Engineer: The surface this binder covers takes in the target's N-terminal loop, a helical patch of acidic and aromatic side chains, a glycine-containing loop and a stretch near the C-terminus. The target is an SNF2-related protein from Bacillota, possibly one domain of it, and the binder is a 65-residue minibinder.

Target sequence: MQLFPHQDRALNDTYKHSRVAYYLDMGLGKTFVGSEKMWELNTPYNLLICQKSKIDDWKEHFEQHYDYKVIVFDKQQLEHIPPESVLIINYDKVWRRDELKKLKDFTIMLDESSMIKNEKSNRSKFILGLNAENVILLSGTPTGGKYEELWSQLHLLGWNISKKLFLKQFVVQDWDDKNQQMKITGYKNVERLKAKLKKHGAVFMKTEEVFDLPNTNE

Starting binder: MNEKERQRVKRAISYYQFSGEELVKQLREKFKELGMSEKDTEKFIKNFRAEVKRAIANLQELLKQ

Structure prediction before any mutation:
């Protein structure tokens, strides 16, 4: 089957992974890559967590293109939810629905997965505590290489590196005289970091690297 | 092709038909961030729309097999 080549590449590169991250830039169709991966993983239940403003768009996407039962989750009883369902809930609500901890045999998808960058927030603690069979993380690529925002997601990808060790191995910090504290100013060992992230199911694609932009060729 | 492959082709067609213009909107936003000229942006978008139409047509042809 033929998709746009970069979408095919993202899916093929992660074919064997049950825990993936699609860090695809704007205009690259990460919504479709994410939903196709969810379909391929083929669990009876699926939990999509997104921003409240995106719920209707995701509901329409799944209803238009897939045969899932789509449920905007609120007070439903889990035992009444049929298999081949996608439950959609927003980040601000999810941690107030403790019954979701009982969900089994499911794939979790995080739209805008940077929303869990603060590991101490109620949303992050709740999401990291779920026992999903499979994981799909969707976000844009970090502009300027802000890889420290990915640390909270590493556990979901199955890379259980401590924050202290991650900073020591991959982050450059310099003293910030203005704020009298260390500040992240760059990254080191980036080739190894990328290789390790790819081993754990991460794909990075920038729009200007995927497409041959006219001003580059003129 | 088998039924799973056929259904994936149908989903791809449906996605490109339904979401092609949303992708255009996102590309315009990205190109503005990159500082690309309006002239170069419109040239790219014209070609991108043609590529989407071609992809849909190719996928529709696959369904006939």
């Amino acid at each position: 089957m033929q998709l746009f080549p970069h979408q095919d590449r993202a899916l093929n590169d992660t074919y064997k992974h049950s825990r993936v991250a699609y860090y695809l830039d704007m205009g690259l169709g990460k919504t479709f890559v994410g939903s196709e991966k969810m379909w391929e993983l083929n669990t009876p239940y699926n939990l999509l967590i997104c921003q409240k403003s995106k719920i209707d768009d995701w509901k329409e996407h799944f209803e238009q293109h897939y045969d899932y039962k789509v449920i905007v989750f609120d007070k439903q009883q889990l035992e009444h939810i049929p298999p081949e369902s996608v439950l959609i809930i927003n980040y601000d609500k999810v941690w107030r629905r403790d019954e979701l901890k009982k969900l089994k045999d499911f794939t979790i998808m995080l739209d805008e997965s940077s929303m869990i960058k603060n590991e101490k927030s109620n949303r992050s603690k709740f999401i990291l505590g779920l026992n999903a069979e499979n994981v799909i993380l969707l976000s844009g690529t970090p502009t300027g290489g802000k890889y420290e925002e990915l640390w909270s997601q590493l556990h979901l990808l199955g890379w259980n590196i401590s924050k202290k060790l991650f900073l020591k191995q991959f982050v450059v910090q310099d003293w910030d005289d203005k704020n009298q504290q260390m500040k992240i100013t760059g990254y080191k060992n980036v080739e190894r970091l990328k290789a390790k992230l790819k081993k754990h199911g991460a794909v990075f694609m920038k729009t200007e690297e995927v497409f041959d932009l006219p001003n580059t060729n003129e | 092709m088998n039924e799973k492959e056929r259904q994936r082709v149908k989903r791809a067609i449906s996605y490109y038909q339904f979401s092609g213009e949303e992708l255009v909107k996102q590309l315009r936003e990205k190109f503005k961030e990159l500082g690309m000229s309006e002239k170069d942006t419109e040239k790219f978008i014209k070609n991108f729309r043609a590529e989407v139409k071609r992809a849909i047509a190719n996928l529709q042809e696959l369904l006939k097999q």

Analyst: The structures and binding effects here all come from computation, not measurement. Binder helix 1 supplies most of the interface, with helix 2 reaching toward both ends of the target chain. Each variant is made from the best design so far.

Engineer: What happens with Tyr15→Lys and Leu23→Ser, both in helix 1?

Analyst: Predicted binding is far weaker than for the starting design. Binder Tyr15 originally rests against target Phe32 and His61, and binder Leu23 against target Gly27. The variant cannot be placed reliably. Trading a ring and a nonpolar chain for polar groups probably costs packing, but either swap could be responsible.

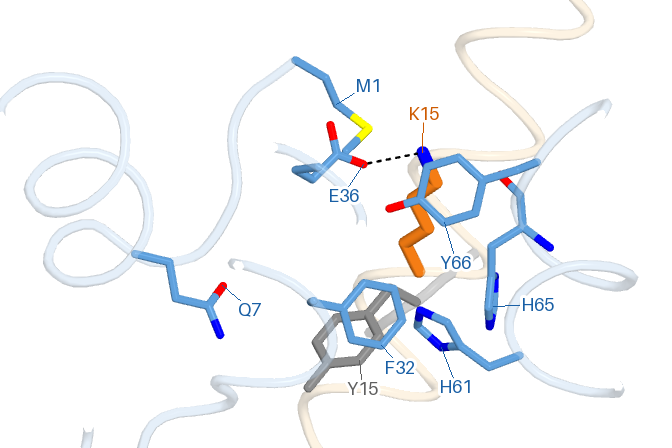
Binder Tyr15→Lys near target Phe32, His61 and His65, with the old side chain gray, the new one orange and target residues blue. Throughout, dashed lines are the polar contacts of just the one model drawn; the discussion ignores those that don't recur across predictions.

Engineer: How about Arg11→Pro with Glu29→Arg, in the same helix?

Analyst: The modelled interface deteriorates sharply. Binder Arg11 forms a salt bridge with target Glu36 and lies against Trp39, His65 and Tyr66, whereas proline only grazes His65. Binder position 29 meets target Met26 either way. Proline is the likelier cause, since it removes the charge and tends to disrupt helices.

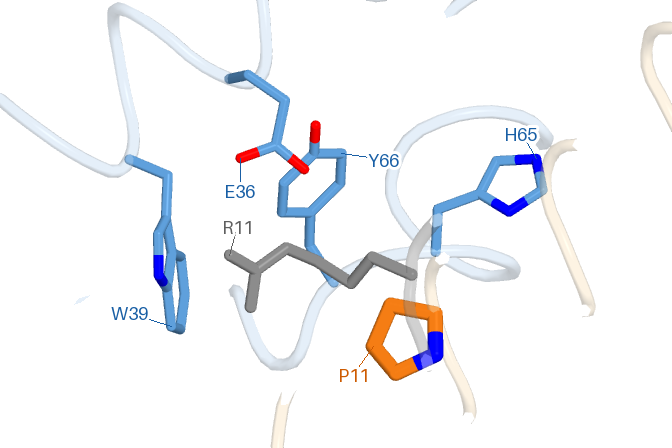
Binder Arg11→Pro beside target Glu36, Trp39, His65 and Tyr66.

Engineer: And Tyr15→Ser, together with Lys43→His in helix 2?

Analyst: That pair is predicted to destabilize the complex greatly. Serine keeps contact with target Phe32 but not His61, and binder Tyr16 loses its hydrogen bond to target Gln7. Binder position 43 has no lasting target contact in either form, which points to the missing ring.

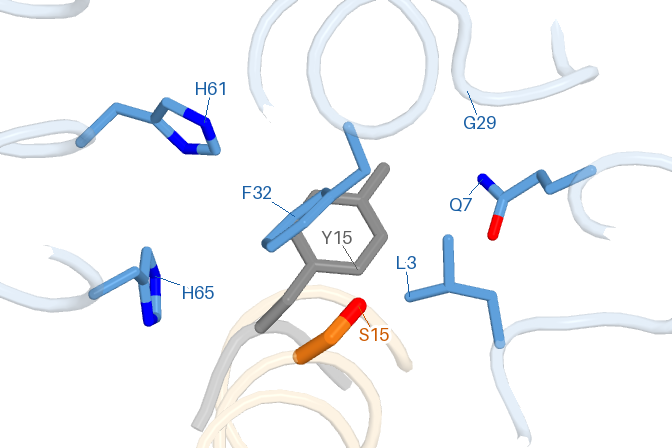
Binder Tyr15→Ser with target Gln7, Phe32 and His61.

Engineer: What do the neighbouring swaps Tyr15→His and Tyr16→Phe do?

Analyst: Predicted binding is weaker. Histidine also meets target Phe32 while missing His61. Phenylalanine stays against target Leu3 and Phe4 but has no hydroxyl to bond with Gln7. Keeping rings may explain why the loss is milder than in the serine variant.

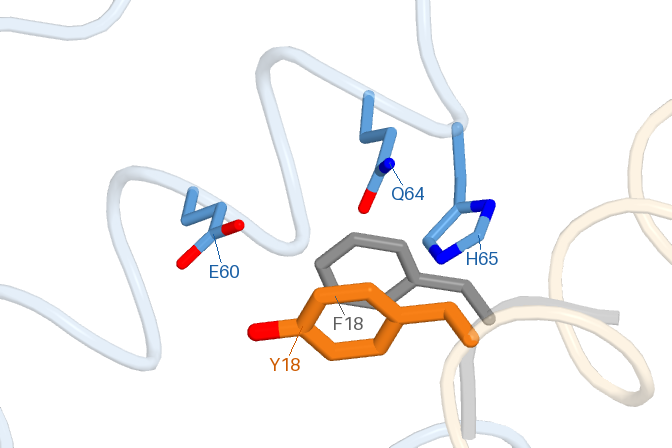
Binder Phe18→Tyr beside target Glu60, Gln64 and His65.

Engineer: That pair comes after Phe18→Tyr with Leu27→Ile, both in helix 1. How does that earlier variant fare?

Analyst: The modelled interface deteriorates severely, leaving no dependable placement. Binder Phe18 originally lies against target Glu60, Gln64 and His65, and binder Leu27 against target Gly27 and Phe211. The added hydroxyl or isoleucine's branching near the backbone might fit poorly, but the contacts don't settle it. Neither this variant nor the Tyr15→His, Tyr16→Phe pair replaces the starting design.

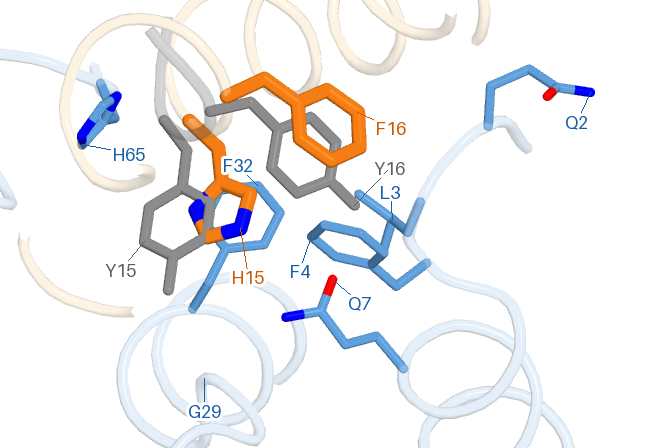
Binder Tyr15→His and Tyr16→Phe with target Leu3, Phe4, Gln7 and Phe32.

Engineer: What about Phe18→Trp and Gln26→Glu in helix 1, with Met36→Leu in the connecting loop?

Analyst: The modelled interface improves, and all three swaps carry forward. Tryptophan meets the same target residues, Glu60, Gln64 and His65, perhaps covering them more fully. Glutamate preserves the contact with target Met26 and the hydrogen bond to Gly27's backbone. Binder residue 36 shifts from brushing target Leu213 and Pro214 to brushing Asn215. No single swap can take the credit.

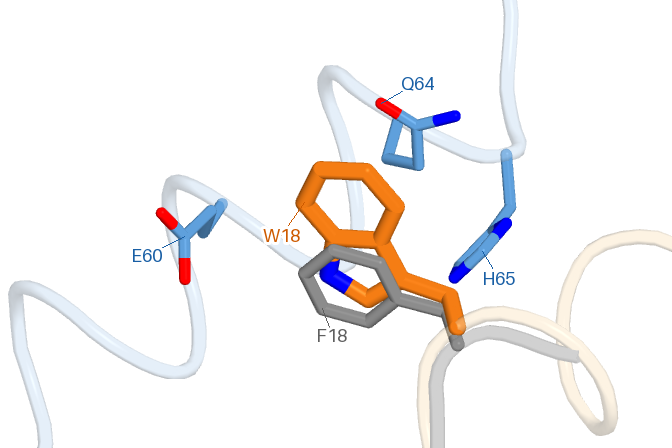
Binder Phe18→Trp beside target Glu60, Gln64 and His65.

Engineer: How do Val9→Ala in helix 1 and Leu62→Glu in helix 2 fare?

Analyst: Predicted binding is stronger, making this the best design so far. Neither original residue holds a target contact, nor does the alanine, and the glutamate only skims target Gln2. Alanine favors helices and glutamate suits exposed sites, but the contacts don't explain the gain.

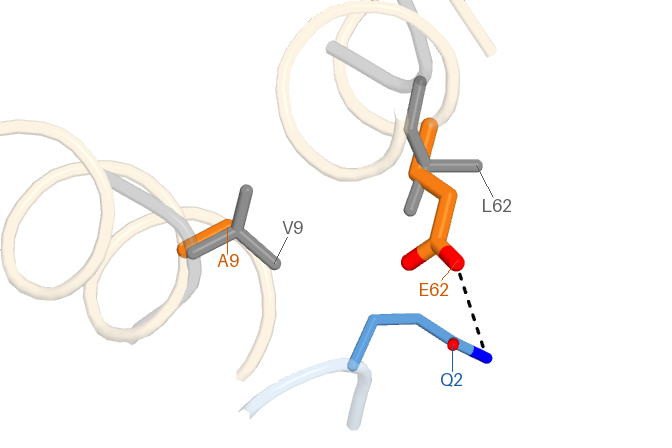
Binder Leu62→Glu and Val9→Ala, with target Gln2.

Engineer: What follows from Arg8→Lys and Ala12→Glu in helix 1?

Analyst: They are predicted to destabilize the complex severely. Binder Arg8 forms salt bridges with target Glu36 and Glu40, and binder Ala12 sits against target Phe32. The variant has no trustworthy arrangement. Lysine may not reproduce arginine's broad hydrogen bonding, while glutamate brings bulk and negative charge near an acidic patch.

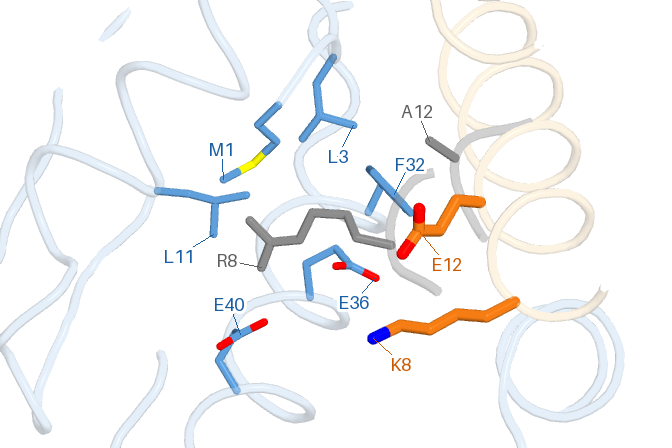
Binder Arg8→Lys and Ala12→Glu, laid onto the earlier design's pose, with target Phe32, Glu36 and Glu40.

Engineer: And Arg8→Asn with Trp18→Ile?

Analyst: Predicted binding is much weaker, and the binder shifts. Asparagine loses the salt bridges and merely brushes target Met1. Isoleucine keeps target His65 but loses Glu60 and Gln64. Shortening side chains at two separated sites probably loosens helix 1's hold.

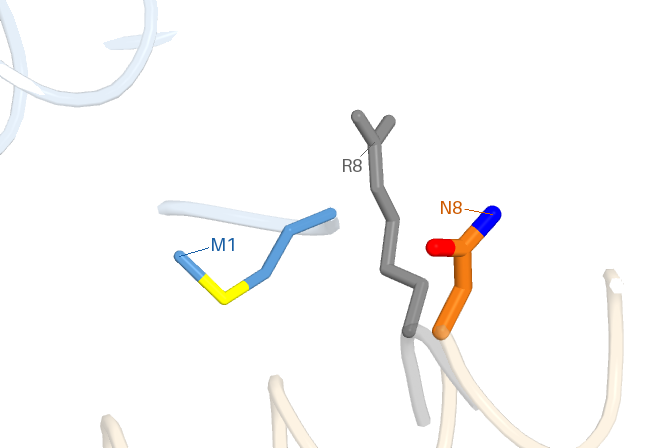
Binder Arg8→Asn near target Met1, with the old binder laid onto the new pose.

Engineer: What about Trp18→Phe with Leu27→Asn?

Analyst: Predicted binding is essentially unchanged, so neither swap is kept. Phenylalanine meets the same target residues as tryptophan. Asparagine gives up target Phe211 but adds a hydrogen bond to Gly27's backbone, which may compensate. Either ring seems workable at binder position 18, though opposing effects could be cancelling.

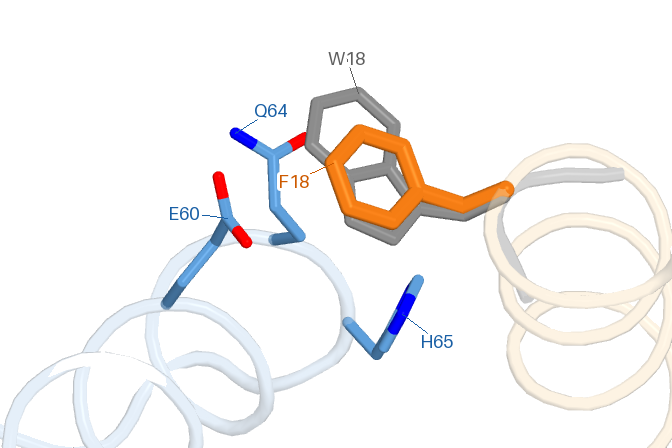
Binder Trp18→Phe beside target Glu60, Gln64 and His65.

Engineer: Suppose Arg8→Lys and Leu27→Val come with Asp40→Val in helix 2?

Analyst: The modelled interface deteriorates greatly. Lysine pairs with target Asp8 instead of Glu36 and Glu40, suggesting that charge alone doesn't replace arginine. Binder Val27 loses target Phe211 and scarcely reaches Gly27, which may also matter. Binder position 40 makes no lasting contact either way.

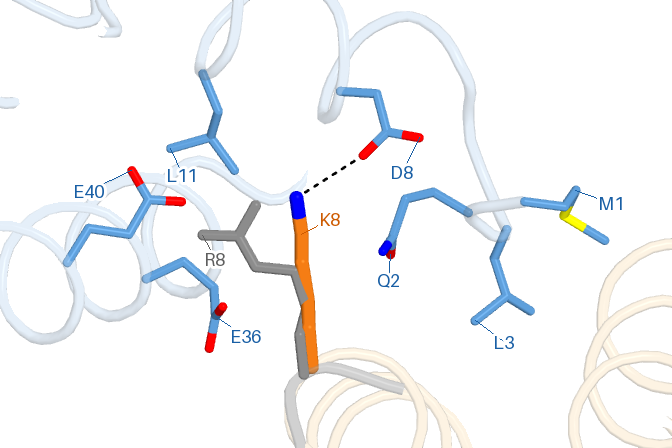
Binder Arg8→Lys with target Asp8, Glu36 and Glu40.

Engineer: How does the combination of Arg8→Lys, Arg11→Glu and Val52→Ile do?

Analyst: Far weaker binding is predicted, with no reliable placement. Both binder arginines originally pair with target Glu36, so a glutamate at position 11 probably turns attraction into repulsion. Binder Val52, in helix 2, rests against target Phe4, but its swap's effect can't be separated.

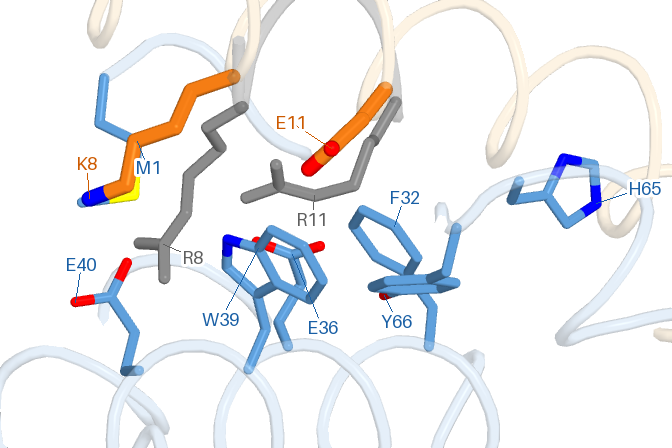
Binder Arg8→Lys and Arg11→Glu, laid onto the earlier design's pose, with target Glu36, Trp39 and Glu40.

Engineer: What of Leu23→Tyr and Glu33→Pro in helix 1?

Analyst: These are predicted to destabilize the complex substantially. Tyrosine extends leucine's contact with target Gly27 into backbone hydrogen bonds with Gly27, Leu28 and Gly29. However, binder Leu27 loses target Phe211, and proline drops a faint contact with target Met26. Helix distortion or the bulkier ring may outweigh the new bonds.

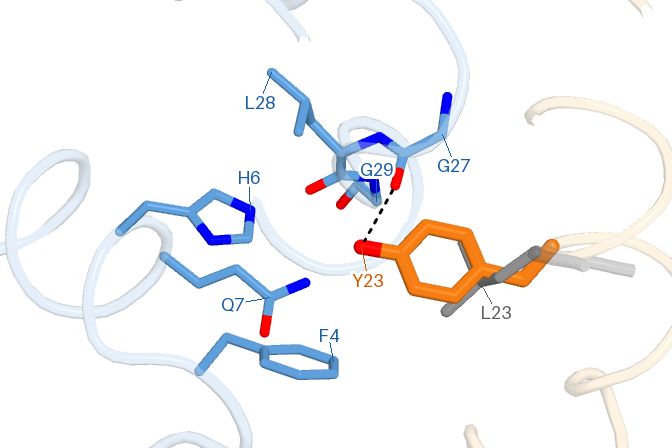
Binder Leu23→Tyr beside target Gly27, Leu28 and Gly29.

Engineer: And Arg11→Leu with Tyr15→Ile?

Analyst: The modelled interface deteriorates drastically, and the binder's position becomes uncertain. Leucine cannot reproduce arginine's salt bridge to target Glu36, and isoleucine lacks the ring that lies against target Phe32, His61 and His65. Nonpolar bulk alone seems insufficient here.

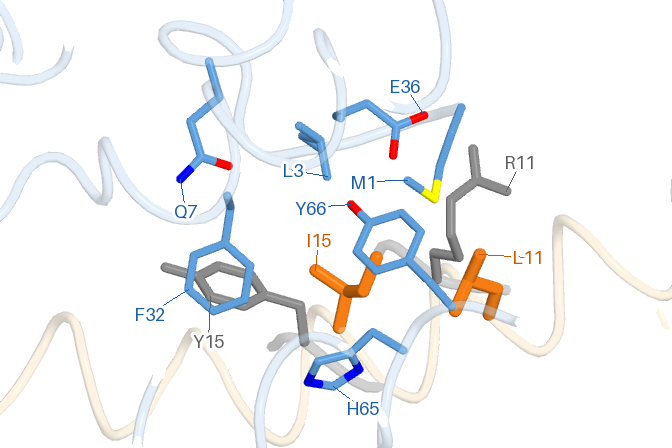
Binder Tyr15→Ile and Arg11→Leu with target Phe32, Glu36 and His65.

Engineer: What happens with Leu23→Ala and Leu36→His?

Analyst: Predicted binding is much weaker. In the binder's loop, histidine turns a glancing contact with target Pro214 into packing and a backbone hydrogen bond. Alanine, though, hardly reaches target Gly27. Losing leucine's coverage there may outweigh the gain, though the histidine could also be costly.

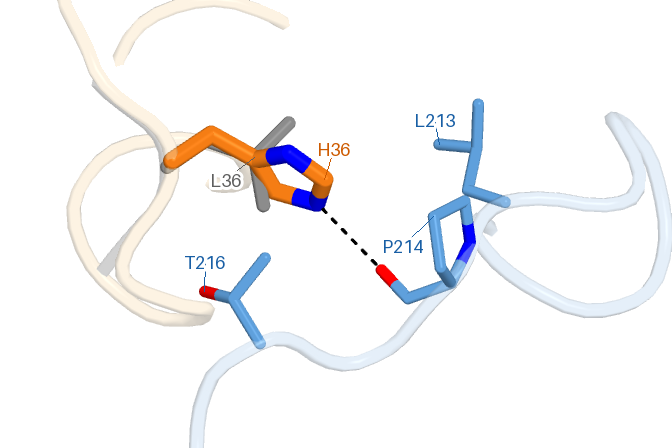
Binder Leu36→His with target Leu213, Pro214 and Thr216.

Engineer: How about Gln7→Lys in helix 1 and Ala55→Ile in helix 2?

Analyst: The pair is predicted to stabilize the complex, and both are kept. Neither original residue holds a target contact. Lysine now lies against target Trp39, and isoleucine against target Phe4. Both plausibly help by covering aromatic surface, though their shares are unknown.

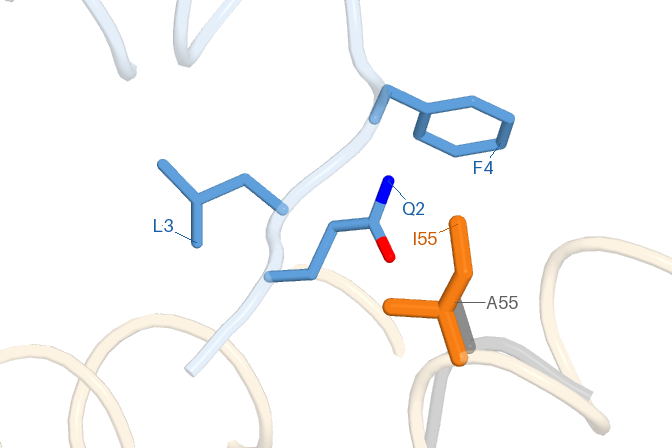
Binder Ala55→Ile beside target Gln2, Leu3 and Phe4.

Engineer: Which design is best overall?

Analyst: That one, with far stronger predicted binding than the start and a confidently modelled interface. It carries Gln7→Lys, Val9→Ala, Phe18→Trp, Gln26→Glu, Met36→Leu, Ala55→Ile and Leu62→Glu.

Final binder: MNEKERKRAKRAISYYQWSGEELVKELREKFKELGLSEKDTEKFIKNFRAEVKRIIANLQEELKQ

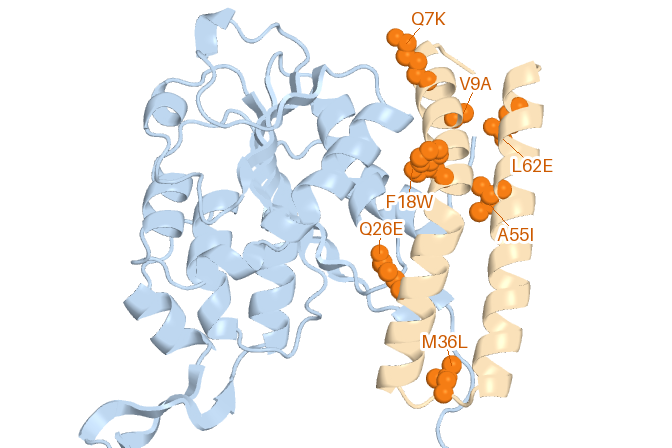
The whole final complex, with the target pale blue, the binder pale orange and side chains that differ from the start as orange spheres.

Engineer: So what does this target want from a binder?

Analyst: The predictions favor arginines at binder positions 8 and 11, facing the acidic patch around target Glu36 and Glu40. They favor binder Tyr15 against target Phe32 and His61, binder Tyr16 bonding to target Gln7, and tryptophan or phenylalanine at binder position 18. Beside target Gly27, leucine suits binder position 23, while position 27 appears to accept leucine or asparagine.

The favored design also covers target Phe4 with binder Phe48, Val52 and Ile55, and target Trp39 with binder Lys7. The predictions argue against prolines in helix 1, acidic residues at binder positions 11 and 12, and losing the rings at 15 and 18. Since the swaps come in groups, these preferences are inferences, and extra hydrogen bonds alone do not ensure stronger predicted binding.